The target was a DUF1292 domain-containing protein from Clostridiaceae.

Target sequence: MKDKIYSFRNENGDLLSYIVKEQLSVNSNDYIIMTPEKNKSKIEVYKYNYDEDNEALELVDDEKTIKMLKTISKVM

Starting antibody Fv, each chain numbered sequentially: VH: EVQLQQSGAELVKPGASVKLSCKASGYTITDLFIHWVKQRPGQGLEWIGLIFPDNGFQYYNEKFKTRATLTVDKSSSTAYMQLSSLTSEDSAVYYCARNDLWDDYLYMDVWGTGTTVTVSS VL: QIVLTQSPALMAASPGEKVTITCSVSSSIDSNGLHWYQQKSETSPKPWIYGTSNFASGVPIRFSGSGSGTSYSLTISSLEAEDAATYYCQQSQSAVRTFGGGTKLEIK

Every structure and every statement about binding here came from computation rather than experiment.

The first substitution, H:F57→Q, was predicted to weaken binding greatly. (H: and L: mark the binder's heavy and light chains; unprefixed residues are the target's.) In CDR-H2, H:F57 had rested against V26 on a target strand and I72 on a helix. With glutamine, no reliable complex could be modelled, suggesting that a polar amide was a poor partner for this hydrophobic patch.

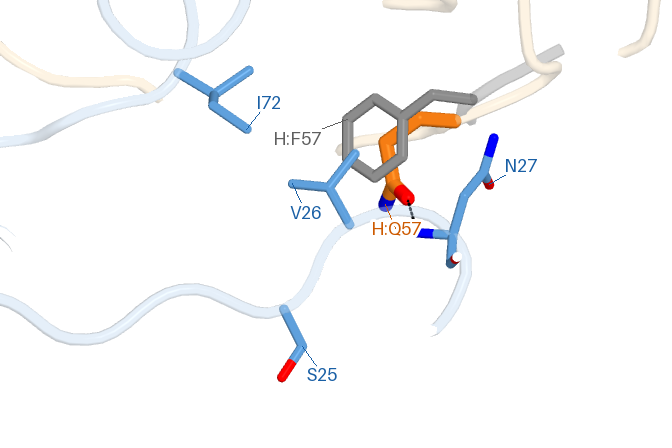
H:F57→Q near target S25, V26, N27 and I72, with the old side chain gray, the new one orange and target residues blue. These views use one predicted model apiece and draw its polar contacts as dashes; the text counts only contacts that most of the models share.

For mutant H:F57→Y, predicted affinity rose, and it became the running best. Tyrosine kept the ring against V26 and I72. Elsewhere, H:F33 reached I72, the H:T30 backbone hydrogen-bonded to K64, and H:N99 hydrogen-bonded to T71, although H:L106 lost touch with K70. The benefit may have come from a small resettling of the whole interface.

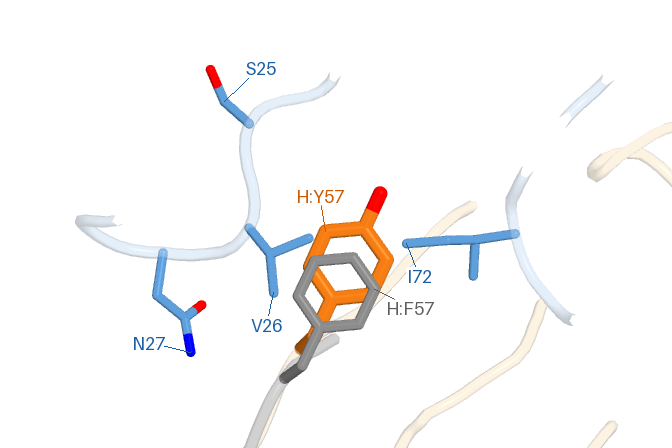
H:F57→Y beside target S25, V26, N27 and I72.

On prediction, H:Y57→I made binding much weaker. The tyrosine had covered V26 and I72, whereas the isoleucine mutant found no dependable binding position. Hydrophobicity alone was evidently insufficient, and a branched side chain probably could not reproduce the reach and flat face of a ring.

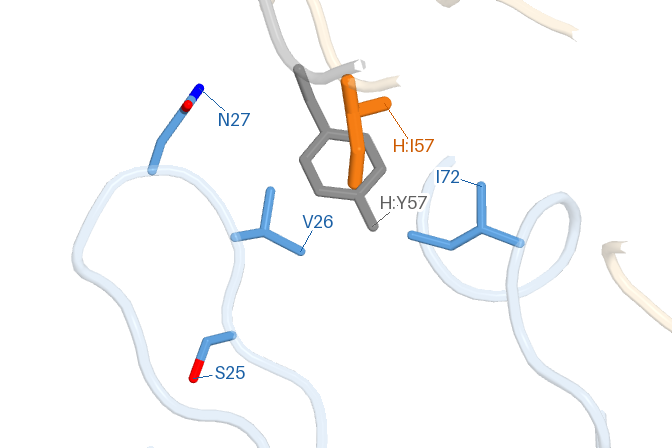
H:Y57→I with target S25, V26, N27 and I72.

In the H:L101→W mutant, the modelled interaction was severely weakened. This CDR-H3 leucine had lain against K64, K67 and M68 on the helix, where methionine and the hydrocarbon stems of the lysines offered a nonpolar surface. Tryptophan left the placement of the antibody uncertain, most likely because it was too bulky for the site.

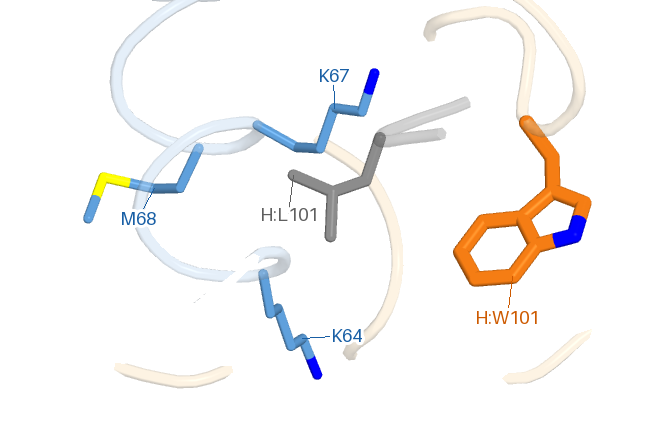
H:L101→W laid onto the earlier design's pose, with target K64, K67 and M68.

Predicted affinity after H:F33→L/H:L50→F stood below that of the running best. In CDR-H1, H:F33 had spanned M68, T71 and I72, but leucine reached only T71. Position H:50, in CDR-H2, touched I72 with either side chain. The H:N99 bond to T71 and the H:L101 contact with M68 also disappeared. The new ring apparently did not compensate for the lost one, though the pairing prevented blaming either substitution alone.

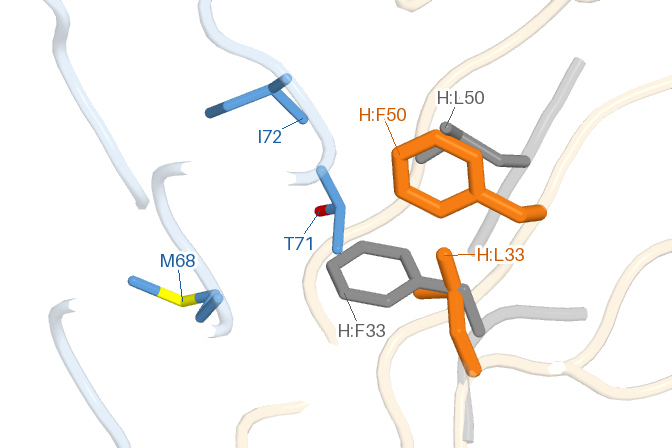
H:F33→L/H:L50→F with target M68, T71 and I72.

When H:L106→V/L:V96→L was made, predicted binding went up, and both substitutions passed into the running best. In CDR-H3, the smaller valine preserved the leucine's contact with T71. Position L:96, in CDR-L3, had no lasting contact with the target before or after. The contacts therefore did not explain the gain, and neither substitution could be credited separately.

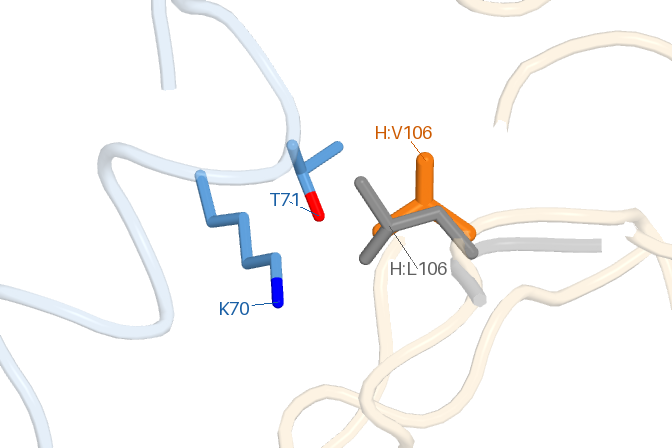
H:L106→V, one substitution of the pair, beside target K70 and T71.

H:D31→N left predicted binding essentially unchanged, and the aspartate was retained. Its salt bridge from CDR-H1 to K64 became a hydrogen bond from the neutral amide. A polar partner seemed sufficient here, perhaps because H:D54 also supplied a negative charge to that lysine.

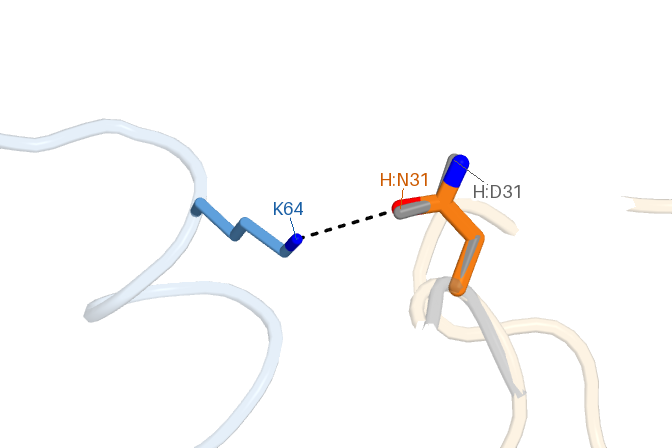
H:D31→N next to target K64.

For mutant H:D104→K, predicted affinity dropped sharply. The CDR-H3 aspartate had formed a salt bridge with K67, and no trustworthy complex emerged once its charge was reversed. A lysine here would face both K67 and nearby K70, so repulsion probably replaced attraction.

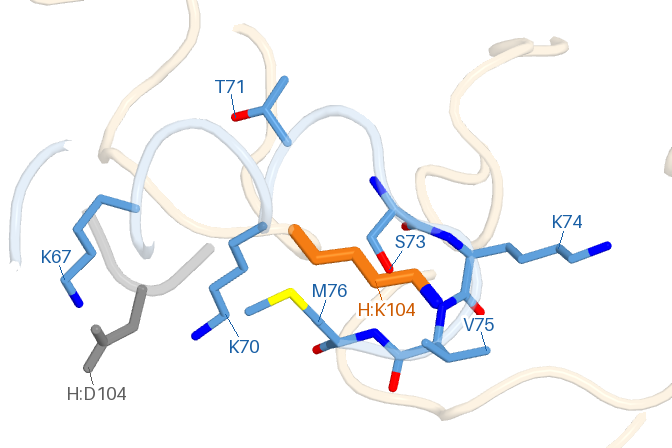
H:D104→K laid onto the earlier design's pose, with target K67, K70, T71 and S73 through M76.

By the calculation, L:R97→G made binding far weaker. The CDR-L3 arginine had donated a hydrogen bond to the backbone of T71, which glycine could not reach. The bonds from H:N99 to T71 and from L:Q93 to the K74 backbone were lost as well. The arginine thus appeared to steady a polar network around the end of the helix.

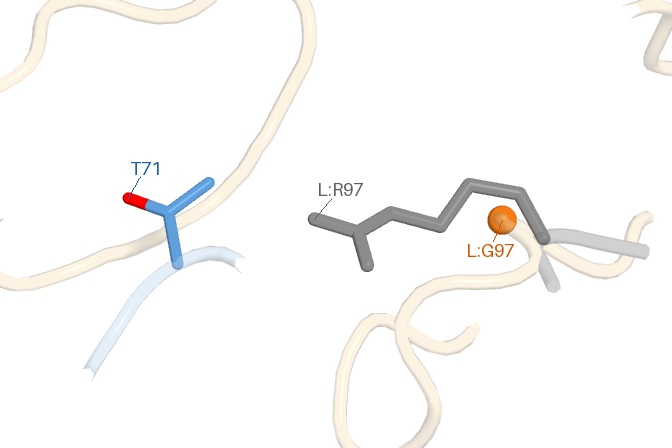
L:R97→G beside target T71.

In the H:F33→Y mutant, the predicted interaction was greatly weakened. Phenylalanine had fitted against M68, T71 and I72, yet one added hydroxyl left the complex without a well-defined arrangement. The ring probably occupied a tight, largely nonpolar site with neither room nor a bonding partner for that group. The same exchange that had helped at H:57 was unfavorable here.

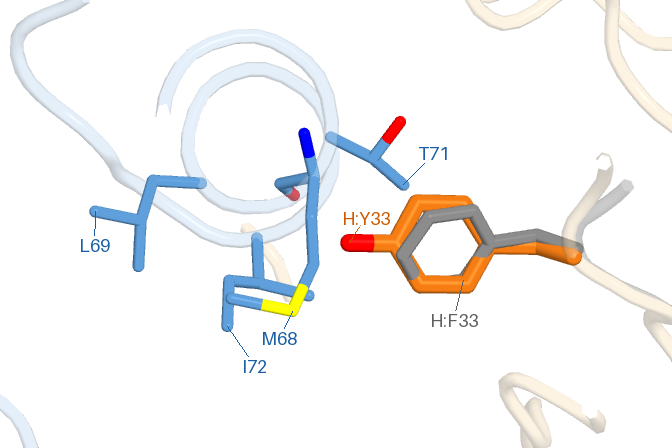
H:F33→Y laid onto the earlier design's pose, with target M68, L69, T71 and I72.

Modelled affinity after H:L101→I stood above that of the running best, which this mutant replaced. Isoleucine met K64, K67 and M68 just as leucine had, so no new contact accounted for the improvement. Moving the branch point may have refined the fit against the helix without adding the bulk of tryptophan.

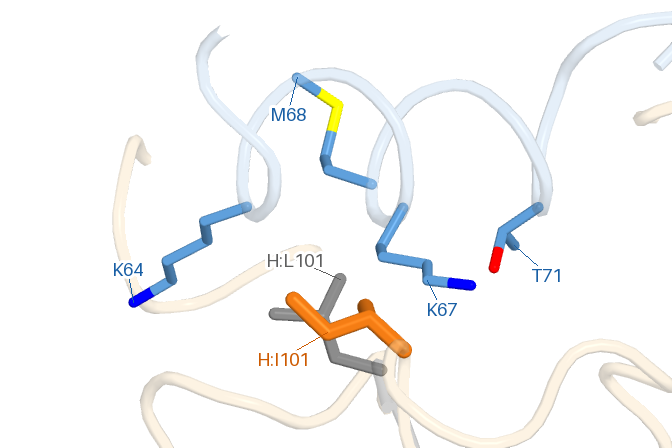
H:L101→I against target K64, K67, M68 and T71.

When H:Y57→V was made, predicted binding went down. Valine still touched V26 but no longer reached I72. H:Y59 moved into contact with I72, and the H:D104 backbone gained a hydrogen bond to K70, without making up the difference. The result again pointed to a preference for a ring, although the contacts did not reveal why valine was tolerated better than isoleucine.

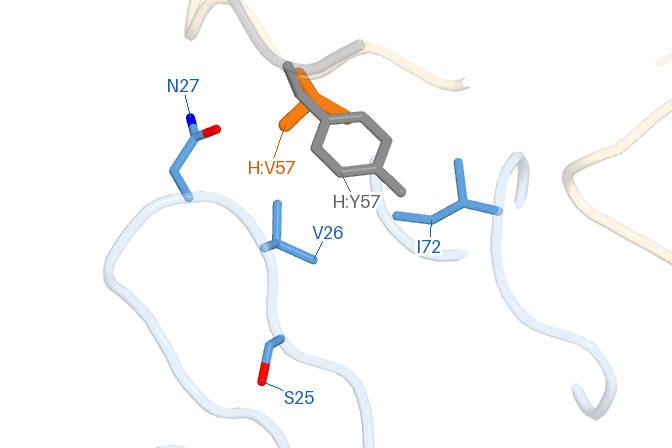
H:Y57→V with target S25, V26, N27 and I72.

L:R97→Y weakened predicted binding. Like arginine, tyrosine hydrogen-bonded to the T71 backbone, and a bond from the H:D104 backbone to K70 also appeared. Keeping a donor may explain why the penalty was milder than with glycine. The remaining shortfall was not evident from the contacts, but arginine's charge or flexibility could have mattered.

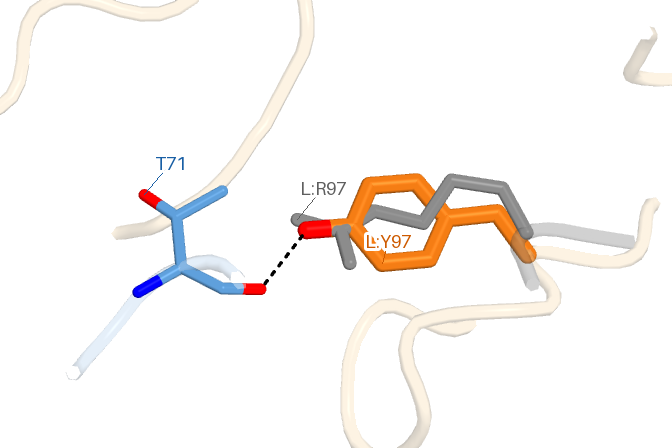
L:R97→Y beside target T71.

For mutant H:Y57→L, computed affinity fell. Leucine retained the contacts with V26 and I72, while H:Y59 joined it on I72 and the H:D104 backbone bonded to K70. Touching the same residues was thus not enough. As the other aliphatic replacements had suggested, a broad aromatic face probably covered this patch better.

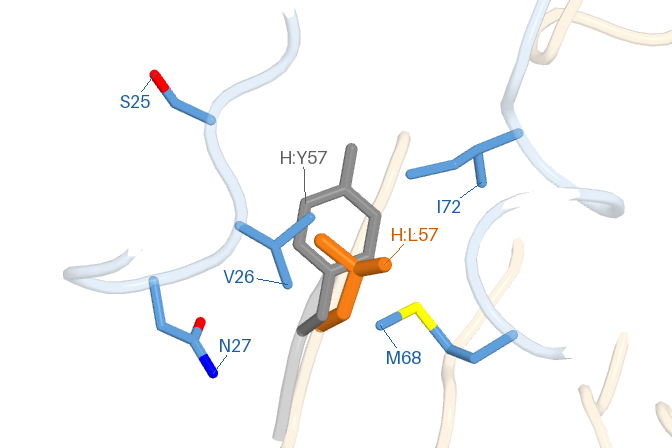
H:Y57→L near target S25, V26, N27, M68 and I72.

On prediction, H:F33→L/H:V106→A made binding much weaker. Leucine at H:33 again kept T71 but gave up M68 and I72, and alanine at H:106 lost the valine's hold on T71. Although H:F52 gained a contact with T71, the H:N99 bond to it vanished, and H:I101 parted from K67 and M68. Shrinking both side chains probably loosened the packing along the helix, but their individual shares were unresolved.

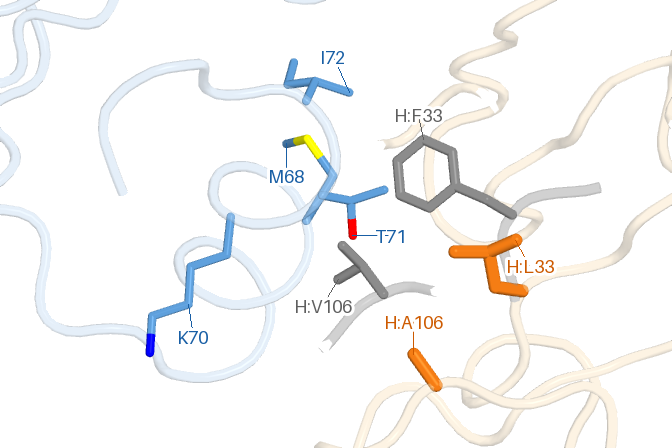
H:F33→L/H:V106→A with target M68, K70, T71 and I72.

In the H:T30→W mutant, the predicted interaction was preserved at about the same strength, and threonine was kept. This CDR-H1 position had hydrogen-bonded to K64 through its backbone, whereas tryptophan only grazed the lysine. Tolerance of so large a change suggested a peripheral position that contributed little.

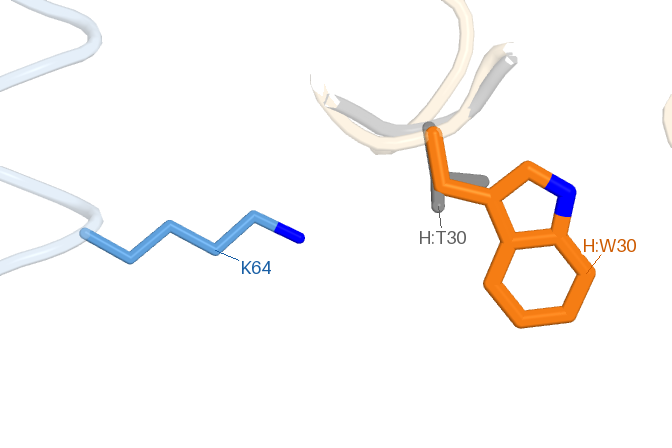
H:T30→W near target K64.

Predicted affinity after H:D54→E/L:A95→F stood far below that of the running best. H:D54 in CDR-H2 had formed a salt bridge with K64, and L:A95 in CDR-L3 had sat against I72. The mutant could not be placed on the target with any certainty. The ring may have crowded I72, or the longer glutamate may have misplaced its charge; the pair did not distinguish these possibilities.

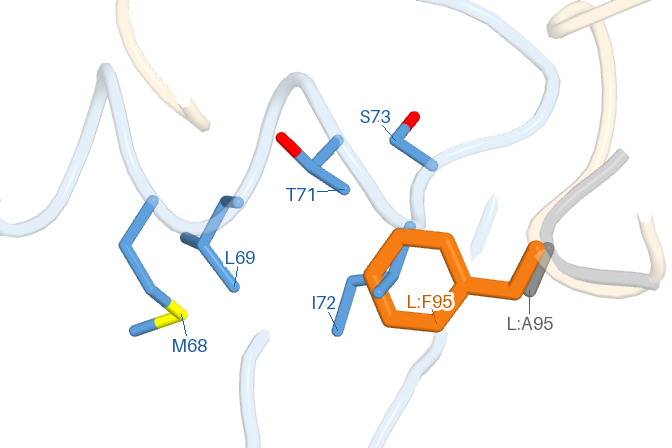
L:A95→F, one substitution of the pair, laid onto the earlier design's pose with target M68, L69, T71, I72 and S73.

When H:N55→S/H:I101→W was made, predicted binding went down steeply. H:N55 in CDR-H2 had made a backbone hydrogen bond to N27 in a target loop, and H:I101 had nestled against K64, K67 and M68. No credible binding arrangement remained. Tryptophan at H:101 had already been this disruptive alone, so its bulk was a sufficient explanation, and the effect of serine stayed unknown.

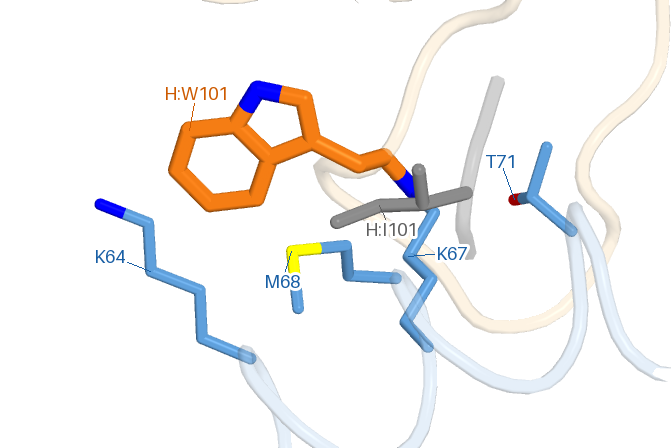
H:I101→W, one substitution of the pair, with target K64, K67, M68 and T71.

The best design overall carried H:F57→Y/H:L101→I/H:L106→V/L:V96→L. It was predicted to bind far better than the starting antibody, and its interface was modelled with confidence.

Final sequence: VH: EVQLQQSGAELVKPGASVKLSCKASGYTITDLFIHWVKQRPGQGLEWIGLIFPDNGYQYYNEKFKTRATLTVDKSSSTAYMQLSSLTSEDSAVYYCARNDIWDDYVYMDVWGTGTTVTVSS VL: QIVLTQSPALMAASPGEKVTITCSVSSSIDSNGLHWYQQKSETSPKPWIYGTSNFASGVPIRFSGSGSGTSYSLTISSLEAEDAATYYCQQSQSALRTFGGGTKLEIK

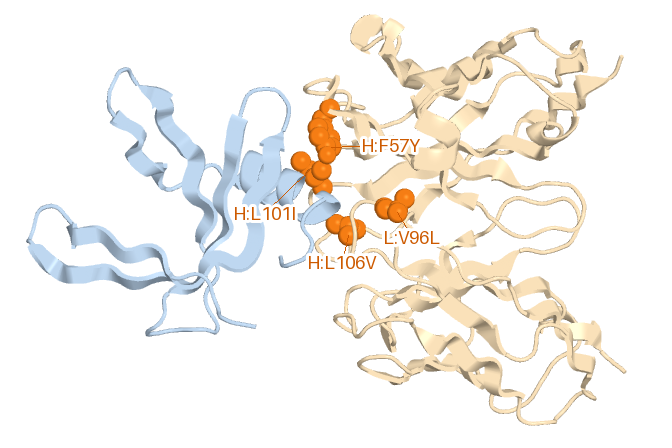
The whole final complex, with the target pale blue, the binder pale orange and side chains that differ from the start as orange spheres.

Taken together, the predictions favored closely fitted nonpolar side chains along the target helix from E63 to I72 and on neighboring V26. H:57 called for an aromatic ring over V26 and I72, preferably tyrosine. H:33 was best served by phenylalanine against M68, T71 and I72, and H:101 by a medium aliphatic side chain, preferably isoleucine. Valine at H:106 suited T71, though it was favored only in company with leucine at L:96. H:F52 and H:W102 also lay on the helix but were never varied.

Around this core, the predictions favored an acid at H:104 facing K67 and arginine at L:97 donating to the T71 backbone, supported by the hydrogen bonds of H:N99 and L:Q93. K64 was paired with H:D54 and H:D31, the latter replaceable by asparagine, while H:30 accepted even tryptophan. They argued against glutamine or aliphatic residues at H:57, a hydroxyl on the H:33 ring, tryptophan at H:101, a positive charge at H:104 and loss of the arginine at L:97. With less certainty, because these changes came only in pairs, they also discouraged shrinking H:33, trimming H:106 to alanine, and enlarging H:54 and L:95 together.